# Fitting a nanobody to a DeoR family regulator

The target is a DeoR family transcriptional regulator from the archaeon Haloarcula, possibly a single domain of it. The binding site combines helical surfaces with strand and loop residues, and mixes charged and hydrophobic side chains.

Target sequence: MTKWTSRDKIWNTALKKTDEIRPEAFAHAIGVSERTARDCLETMHESGVLSKQGGKGREPAVYSSLVDHPEAAE

Starting nanobody: QVQLQESGGGLVQAGGSLRLSCAASGSSISDYNAGWYRQAPGKEREFVATIISGGRTNYADSVKGRFTISRDNAKNTVYLQMNSLKPEDTAVYYCAVWDASPYLLGRLIKYWGQGTQVTVSS

Backbone model:
Amino acid sequence: MTKWTSRDKIWNTALKKTDEIRPEAFAHAIGVSERTARDCLETMHESGVLSKQGGKGREPAVYSSLVDHPEAAE
Amino acid sequence: QVQLQESGGGLVQAGGSLRLSCAASGSSISDYNAGWYRQAPGKEREFVATIISGGRTNYADSVKGRFTISRDNAKNTVYLQMNSLKPEDTAVYYCAVWDASPYLLGRLIKYWGQGTQVTVSS
């Protein structure tokens, strides 16, 4: 159908994840730059669709989806 | 407990407009974040738009400039104004609300509607 931009790819992939989202591994897995993924995941956190843990000092940021559900209609 | 009911879907010609409503009952959703998502047959569900309780909005690149999410807290309702519709917008549209309080991690509240069909003919 519609080809996603890198931003839409990050949003839609991150929202469907059922486990932790670690920015470096996530970026590598979906083929986007680490910088783009980190910026976009942080924007998603600020937009209320991801929770965030860590990201202070030397602790890396880890995100989780607050919204998406594998079977949304059920 | 919150129940969500979408309405406003239907058949429309390309270039047309529709306004979707997501009416909440049971509890006020004014302190919740809200969003619209869509899923076409055989495709993955995709993000469309979000609005946080403070009013900040975000849109998928595919709909930016054509769709507007809004909320009316007095009516306990979230809206999606859809302009310049394209056949590619054909999907079932779902609304959702959720609470993202940092101190309630692991006790997330998510509510989904049952969806409303939008069909855009060429």
């Amino acid at each position: 159908m519609t080809k996603w931009t890198s931003r839409d790819k990050i949003w839609n992939t991150a929202l469907k994840k059922t486990d932790e989202i670690r920015p470096e591994a996530f970026a590598h897995a979906i083929g986007v730059s680490e910088r783009t993924a980190r910026d976009c995941l942080e924007t998603m956190h600020e937009s209320g669709v991801l929770s965030k843990q860590g990201g202070k000092g030397r602790e890396p940021a880890v995100y989780s989806s607050l919204v998406d559900h594998p079977e949304a209609a059920e | 407990q919150v129940q969500l009911q979408e309405s406003g879907g239907g058949l429309v010609q390309a270039g047309g407009s529709l306004r979707l409503s997501c009416a909440a009952s049971g509890s006020s959703i004014s302190d919740y974040n809200a969003g619209w998502y869509r899923q076409a047959p055989g495709k993955e569900r995709e993000f469309v738009a979000t609005i946080i309780s403070g009013g900040r909005t975000n849109y998928a690149d595919s709909v930016k400039g054509r769709f507007t999410i809004s909320r009316d807290n007095a009516k306990n309702t979230v809206y999606l104004q859809m302009n310049s519709l394209k056949p590619e917008d054909t999907a079932v549209y779902y609304c959702a609300v959720w609470d993202a309080s940092p101190y309630l991690l692991g006790r997330l509240i998510k509510y989904w509607g049952q969806g409303t069909q939008v069909t855009v003919s060429s």

All structures and outcomes here are computed, and none reflects a measured affinity. Each variant is built on and compared with the template, the best design so far. Numbering runs sequentially along each chain, without an antibody scheme, and residues are the nanobody's unless marked as the target's.

## 1. Ile52Thr + Leu108Arg

Ile52 in CDR2 rests on target Ser47, and Leu108 in CDR3 on target Leu66. In silico, this variant's affinity improves over the starting design, and it becomes the template.

Both new residues keep those partners, and Arg56 gains packing against target Glu46. Threonine may suit a polar neighbor better, while arginine's long stem can still cover a leucine. Neither swap can be credited alone.

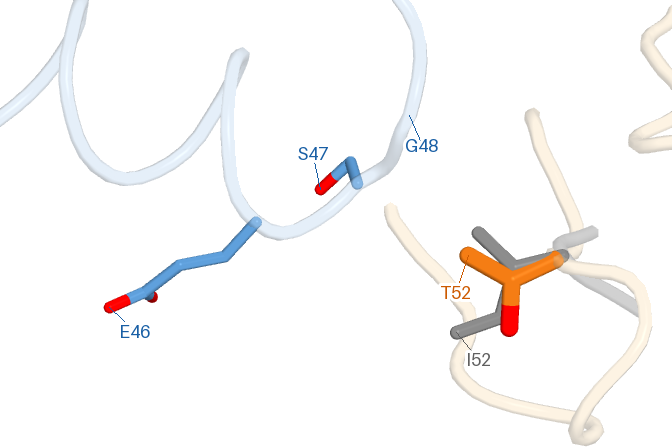
Ile52Thr beside target Glu46, Ser47 and Gly48, with the old side chain gray, the new one orange and the target's residues blue. In every panel, a dashed line is a polar contact in that particular model; the text counts only contacts that most of the models share.

## 2. Asn58Asp + Pro102Asp

Asn58 in CDR2 hydrogen-bonds to target Arg7 and Ser47 and lies against target Trp11, while Pro102 in CDR3 only grazes target Ser51 and Leu66. The pair is predicted to enhance affinity and is carried forward.

Asp58 forms a salt bridge with target Arg7 and retains the other partners, and Arg56 gains a hydrogen bond to target Ser47. Asp102 stays peripheral. Adding charge without changing shape at 58 is the likelier cause, though it is not isolated.

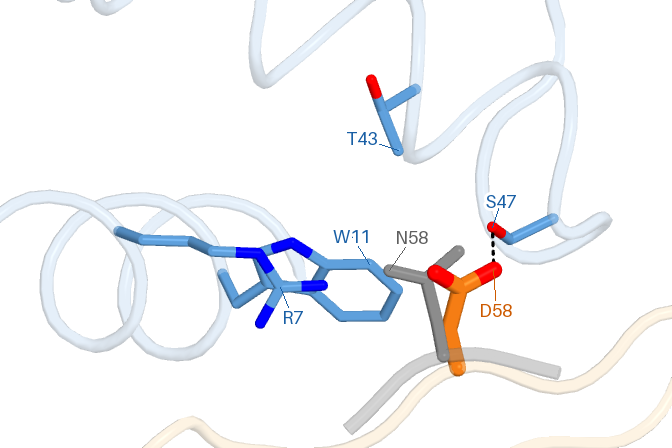
Asn58Asp among target Arg7, Trp11, Thr43 and Ser47.

## 3. Trp98Ile

Trp98 in CDR3 hydrogen-bonds to the backbone of target Gly48 and covers target Val49, Leu66 and Val67. Predicted affinity goes up, and Ile98 joins the template.

Isoleucine touches only target Leu66, while Thr50 shifts from target Val49 to Trp11. The smaller residue may let the surfaces settle differently, but the contacts do not readily explain the gain.

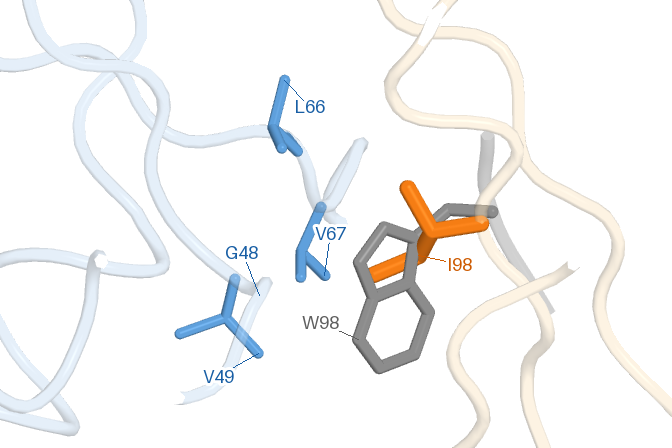
Trp98Ile near target Gly48, Val49, Leu66 and Val67.

## 4. Asp58Pro + Arg108Tyr

Asp58 engages target Arg7, Trp11 and Ser47, and in this template Arg108 hydrogen-bonds to the backbone of target Ser65. In this model, the swaps appear to leave the binder far worse at binding, and both are dropped.

The variant has no reliable placement, so new contacts cannot be assigned. Proline cannot form the salt bridge and tyrosine lacks arginine's flexible reach, so either could be responsible.

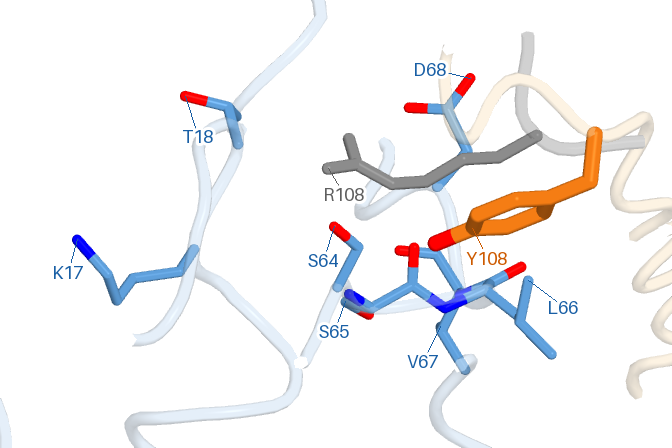
Arg108Tyr, with the variant overlaid on the earlier pose, near target Ser65, Leu66, Val67 and Asp68.

## 5. Arg56Asn + Asp58Pro

Arg56 in CDR2 lies against target Glu46, forms a salt bridge with it and hydrogen-bonds to target Ser47. Asp58 pairs with target Arg7. The computed effect on binding is strongly unfavorable, and the template stands.

Asn56 finds no lasting partner, Pro58 keeps only target Trp11, and the backbone of Tyr59 loses its hydrogen bond to target Arg7. Removing two salt bridges together probably loosens CDR2.

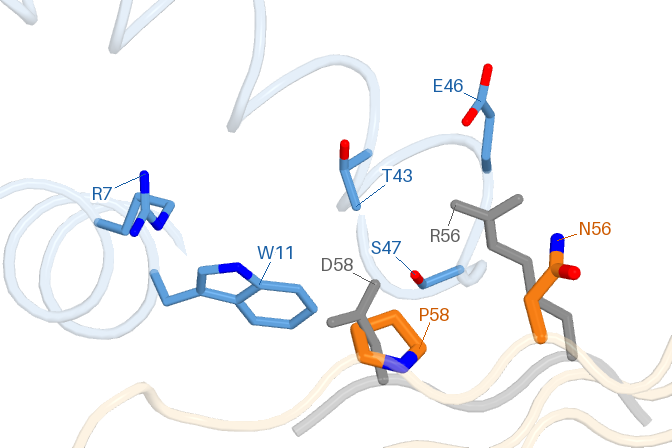
Arg56Asn + Asp58Pro facing target Arg7, Trp11, Glu46 and Ser47.

## 6. Tyr103Asp + Arg108Ile

Tyr103 in CDR3 has no persistent contact, whereas Arg108 bonds to the backbone of target Ser65. In silico, affinity declines relative to the template, which is retained.

Asp103 is also unengaged. Ile108 rests on target Leu66 but cannot donate a side-chain hydrogen bond, and framework Arg45 loses a backbone hydrogen bond to target Lys16. The missing polar contacts may account for the decline, although Asp103 could contribute.

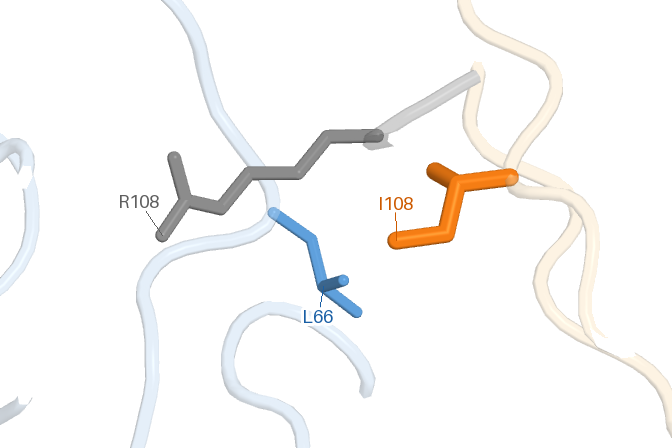
Arg108Ile beside target Leu66, with the old binder overlaid on the new pose.

## 7. Arg56Ile + Tyr103Met

Arg56 holds target Glu46 and Ser47, while Tyr103 has no regular partner. This pair is predicted to reduce affinity and is set aside.

Ile56 only brushes target Glu46, and Met103 remains free. The likely cost is at 56, where a short hydrocarbon can neither balance a carboxylate nor bond to a hydroxyl.

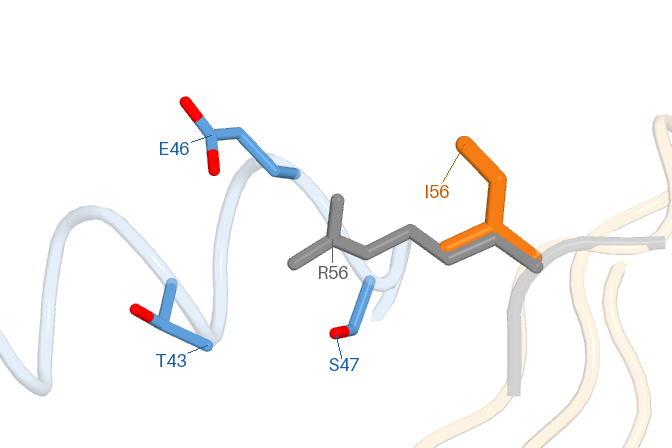
Arg56Ile near target Thr43, Glu46 and Ser47.

## 8. Arg108Leu

This swap restores the starting residue in place of the arginine that bonds to the backbone of target Ser65. Predicted affinity falls sharply, so Arg108 stays.

No dependable pose emerges. The single swap shows that arginine matters in this template, plausibly through its hydrogen bond. Since the starting design docks with leucine here, the penalty may depend on the intervening swaps.

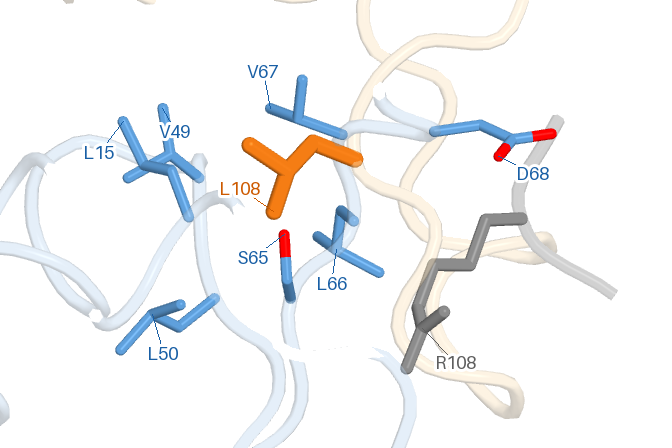
Arg108Leu, with the variant overlaid on the earlier pose, near target Ser65, Leu66 and Val67.

## 9. Thr52Lys + Arg56Lys

Thr52 sits against target Ser47, and Arg56 engages both that serine and target Glu46. In this model, the two lysines appear to leave the binder worse at binding, and neither is kept.

Lys52 keeps the serine contact and adds a hydrogen bond to the backbone of target Glu46, but Lys56 scarcely reaches either residue. Charge alone seems insufficient at 56: arginine's longer side chain and broad guanidinium group can serve two partners at once.

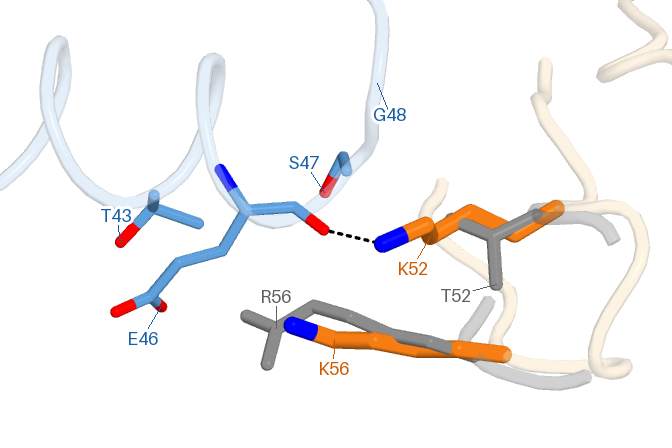
Thr52Lys + Arg56Lys beside target Glu46, Ser47 and Gly48.

## 10. Thr50Leu + Asp58Glu

Thr50 in CDR2 and Asp58 both lean on target Trp11, and Asp58 also bonds to target Arg7 and Ser47. The computed effect on binding is unfavorable, leaving the template unchanged.

Leu50 touches target Trp11 and Ser47. Glu58 preserves the salt bridge and reaches target Thr43 but loses the serine hydrogen bond, while Arg56 loses its packing on target Glu46. Two larger side chains may crowd this closely fitted patch.

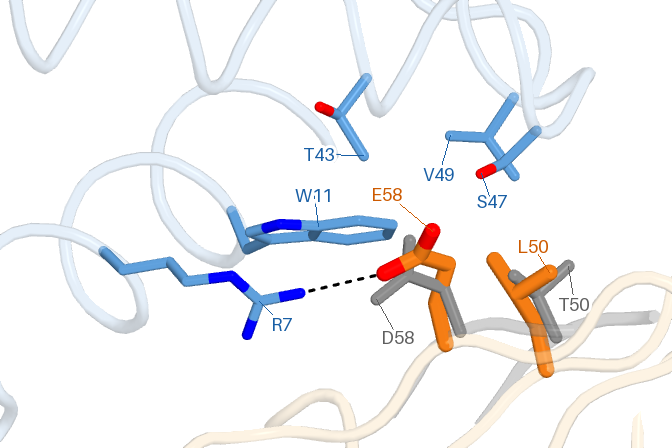
Thr50Leu + Asp58Glu among target Arg7, Trp11, Thr43 and Ser47.

## 11. Ile98Trp + Lys110Leu

Ile98 touches target Leu66, and Lys110 in CDR3 lies against target Asp68. In silico, affinity is on par with the template, which remains in place.

Trp98 recovers its hydrogen bond to target Gly48 and its broad packing, and Leu110 meets target Val67. However, Thr50 leaves target Trp11, and Trp112 loses a hydrogen bond to the backbone of target Asp68. Since isoleucine outperformed tryptophan in variant 3, Leu110 may be offsetting a cost at 98.

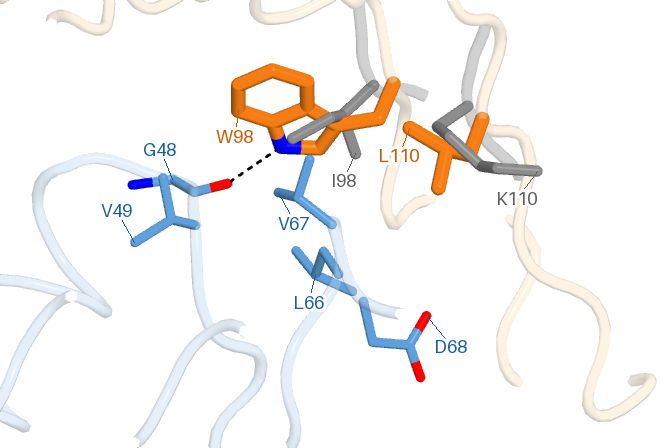
Ile98Trp + Lys110Leu along target Gly48, Val49, Leu66, Val67 and Asp68.

## 12. Arg56Phe

An aromatic ring replaces the arginine that links target Glu46 and Ser47. The swap is predicted to reduce affinity greatly and is discarded.

Phe56 makes no sustained contact. Made alone, this swap shows the importance of Arg56, and suggests that a flat, bulky group cannot substitute for its charge and hydrogen bonds.

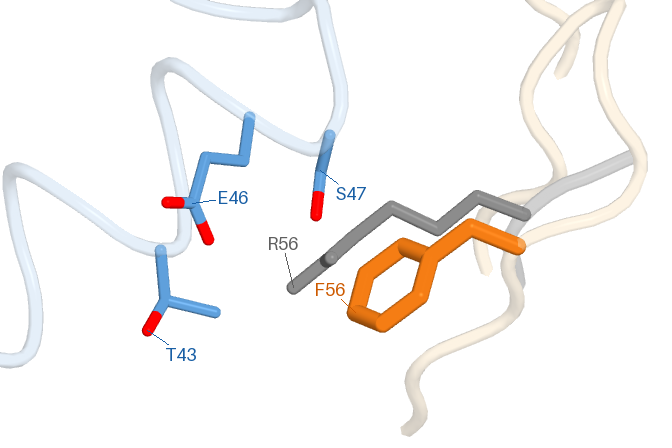
Arg56Phe near target Thr43, Glu46 and Ser47.

## 13. Arg56Leu

Here an aliphatic side chain replaces the same partner of target Glu46 and Ser47. Predicted affinity goes down steeply, and Arg56 is retained.

Leu56 hardly meets target Glu46. Asp58 also loses its hydrogen bond to target Ser47, and framework Ser62 its backbone bond to target Asp8. Arg56 may therefore steady its neighbors as well as supply a salt bridge.

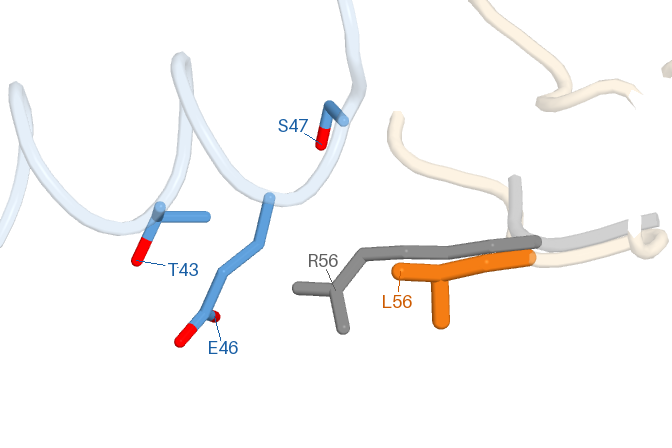
Arg56Leu near target Thr43, Glu46 and Ser47.

## 14. Lys110Met

Lys110 rests against target Asp68 without forming a salt bridge. In this model, methionine appears to leave the binder better at binding, and the variant becomes the template.

Met110 spans target Val67 and Asp68. Ala100 gains contact with target Leu66, and Arg108 moves its hydrogen bond from the backbone of target Ser65 to that of Leu66. A flexible nonpolar chain probably suits this hydrophobic stretch better than an unpaired charge.

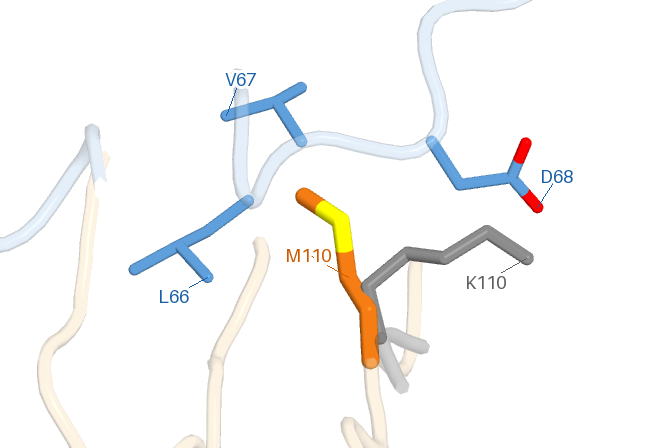
Lys110Met beside target Leu66, Val67 and Asp68.

## 15. Ile98Phe + Arg108Glu

Ile98 and Arg108 both lie on target Leu66, and the arginine also bonds to its backbone. The computed effect on binding is strongly unfavorable, so neither swap is adopted.

Phe98 covers target Gly48, Val49 and Val67, but both it and Ala100 lose target Leu66. Glu108 still touches that leucine but cannot donate a hydrogen bond. This fits the other losses at 108, although the ring at 98 may share responsibility.

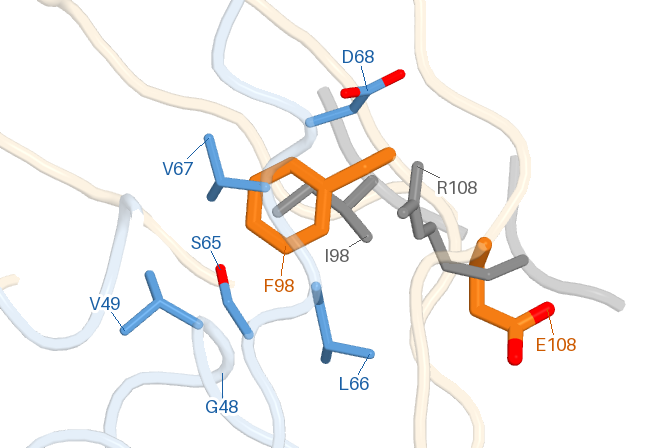
Ile98Phe + Arg108Glu around target Gly48, Val49, Leu66 and Val67.

## 16. Tyr103Phe

In the current template Tyr103 rests on target Ser51, and this swap removes its hydroxyl. In silico, affinity is about level with the template, and the tyrosine stays.

Phe103 has no consistent contact, which suggests that the hydroxyl and the serine contact contribute little.

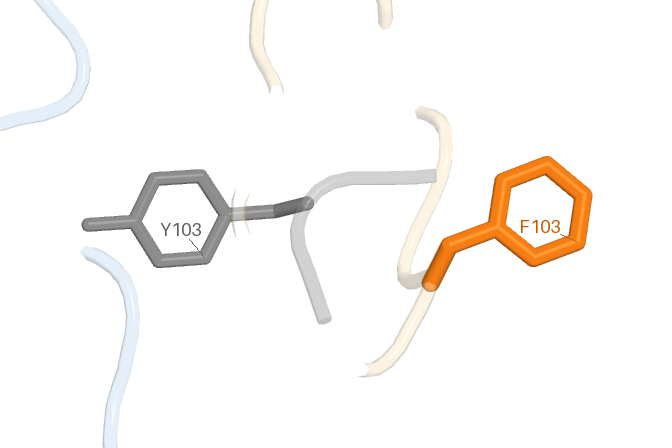
Tyr103Phe, with the old binder overlaid on the new pose and no target residue close enough to be drawn.

## The resulting design

Variant 14 is the best overall, carrying Ile52Thr + Asn58Asp + Trp98Ile + Pro102Asp + Leu108Arg + Lys110Met. It is predicted to bind far better than the starting nanobody, with a confidently modelled interface.

Final sequence: QVQLQESGGGLVQAGGSLRLSCAASGSSISDYNAGWYRQAPGKEREFVATITSGGRTDYADSVKGRFTISRDNAKNTVYLQMNSLKPEDTAVYYCAVIDASDYLLGRRIMYWGQGTQVTVSS

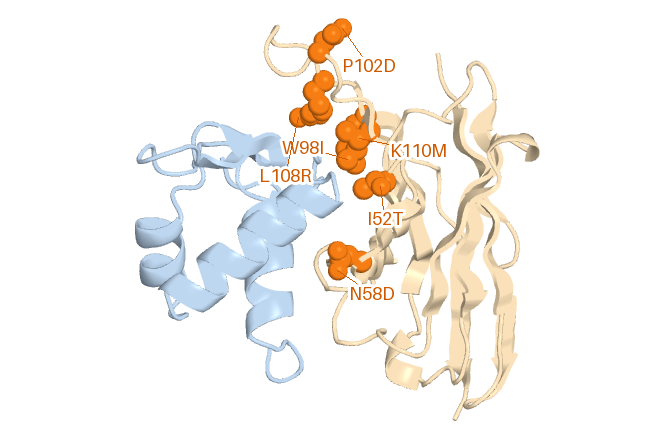
The final complex, with the target pale blue, the binder pale orange and side chains that differ from the start as orange spheres.

## What this target wants

On the target's helices, the predictions favor a precise polar fit from CDR2: arginine at 56 for target Glu46 and Ser47, and aspartate at 58 for target Arg7 and Ser47. Threonines at 50 and 52 accompany them, though neither was tested alone.

Along target Leu66 to Asp68, the predictions favor compact isoleucine at 98, flexible methionine at 110, and arginine at 108, which both packs and bonds to the backbone. Positions 102 and 103 look peripheral.

Framework residues, never varied here, complete the modelled interface. Phe47 covers target Trp11 and Leu15, Trp112 meets target Val67, and Glu44 and Asp61 pair with target Lys16 and Arg7.

The predictions argue against replacing Arg56 or Arg108 with hydrophobic residues. Lysine at 56, glutamate at 108, and proline or glutamate at 58 also fare poorly, though only in paired swaps. Aromatic bulk at 98 adds contacts without improving predicted binding.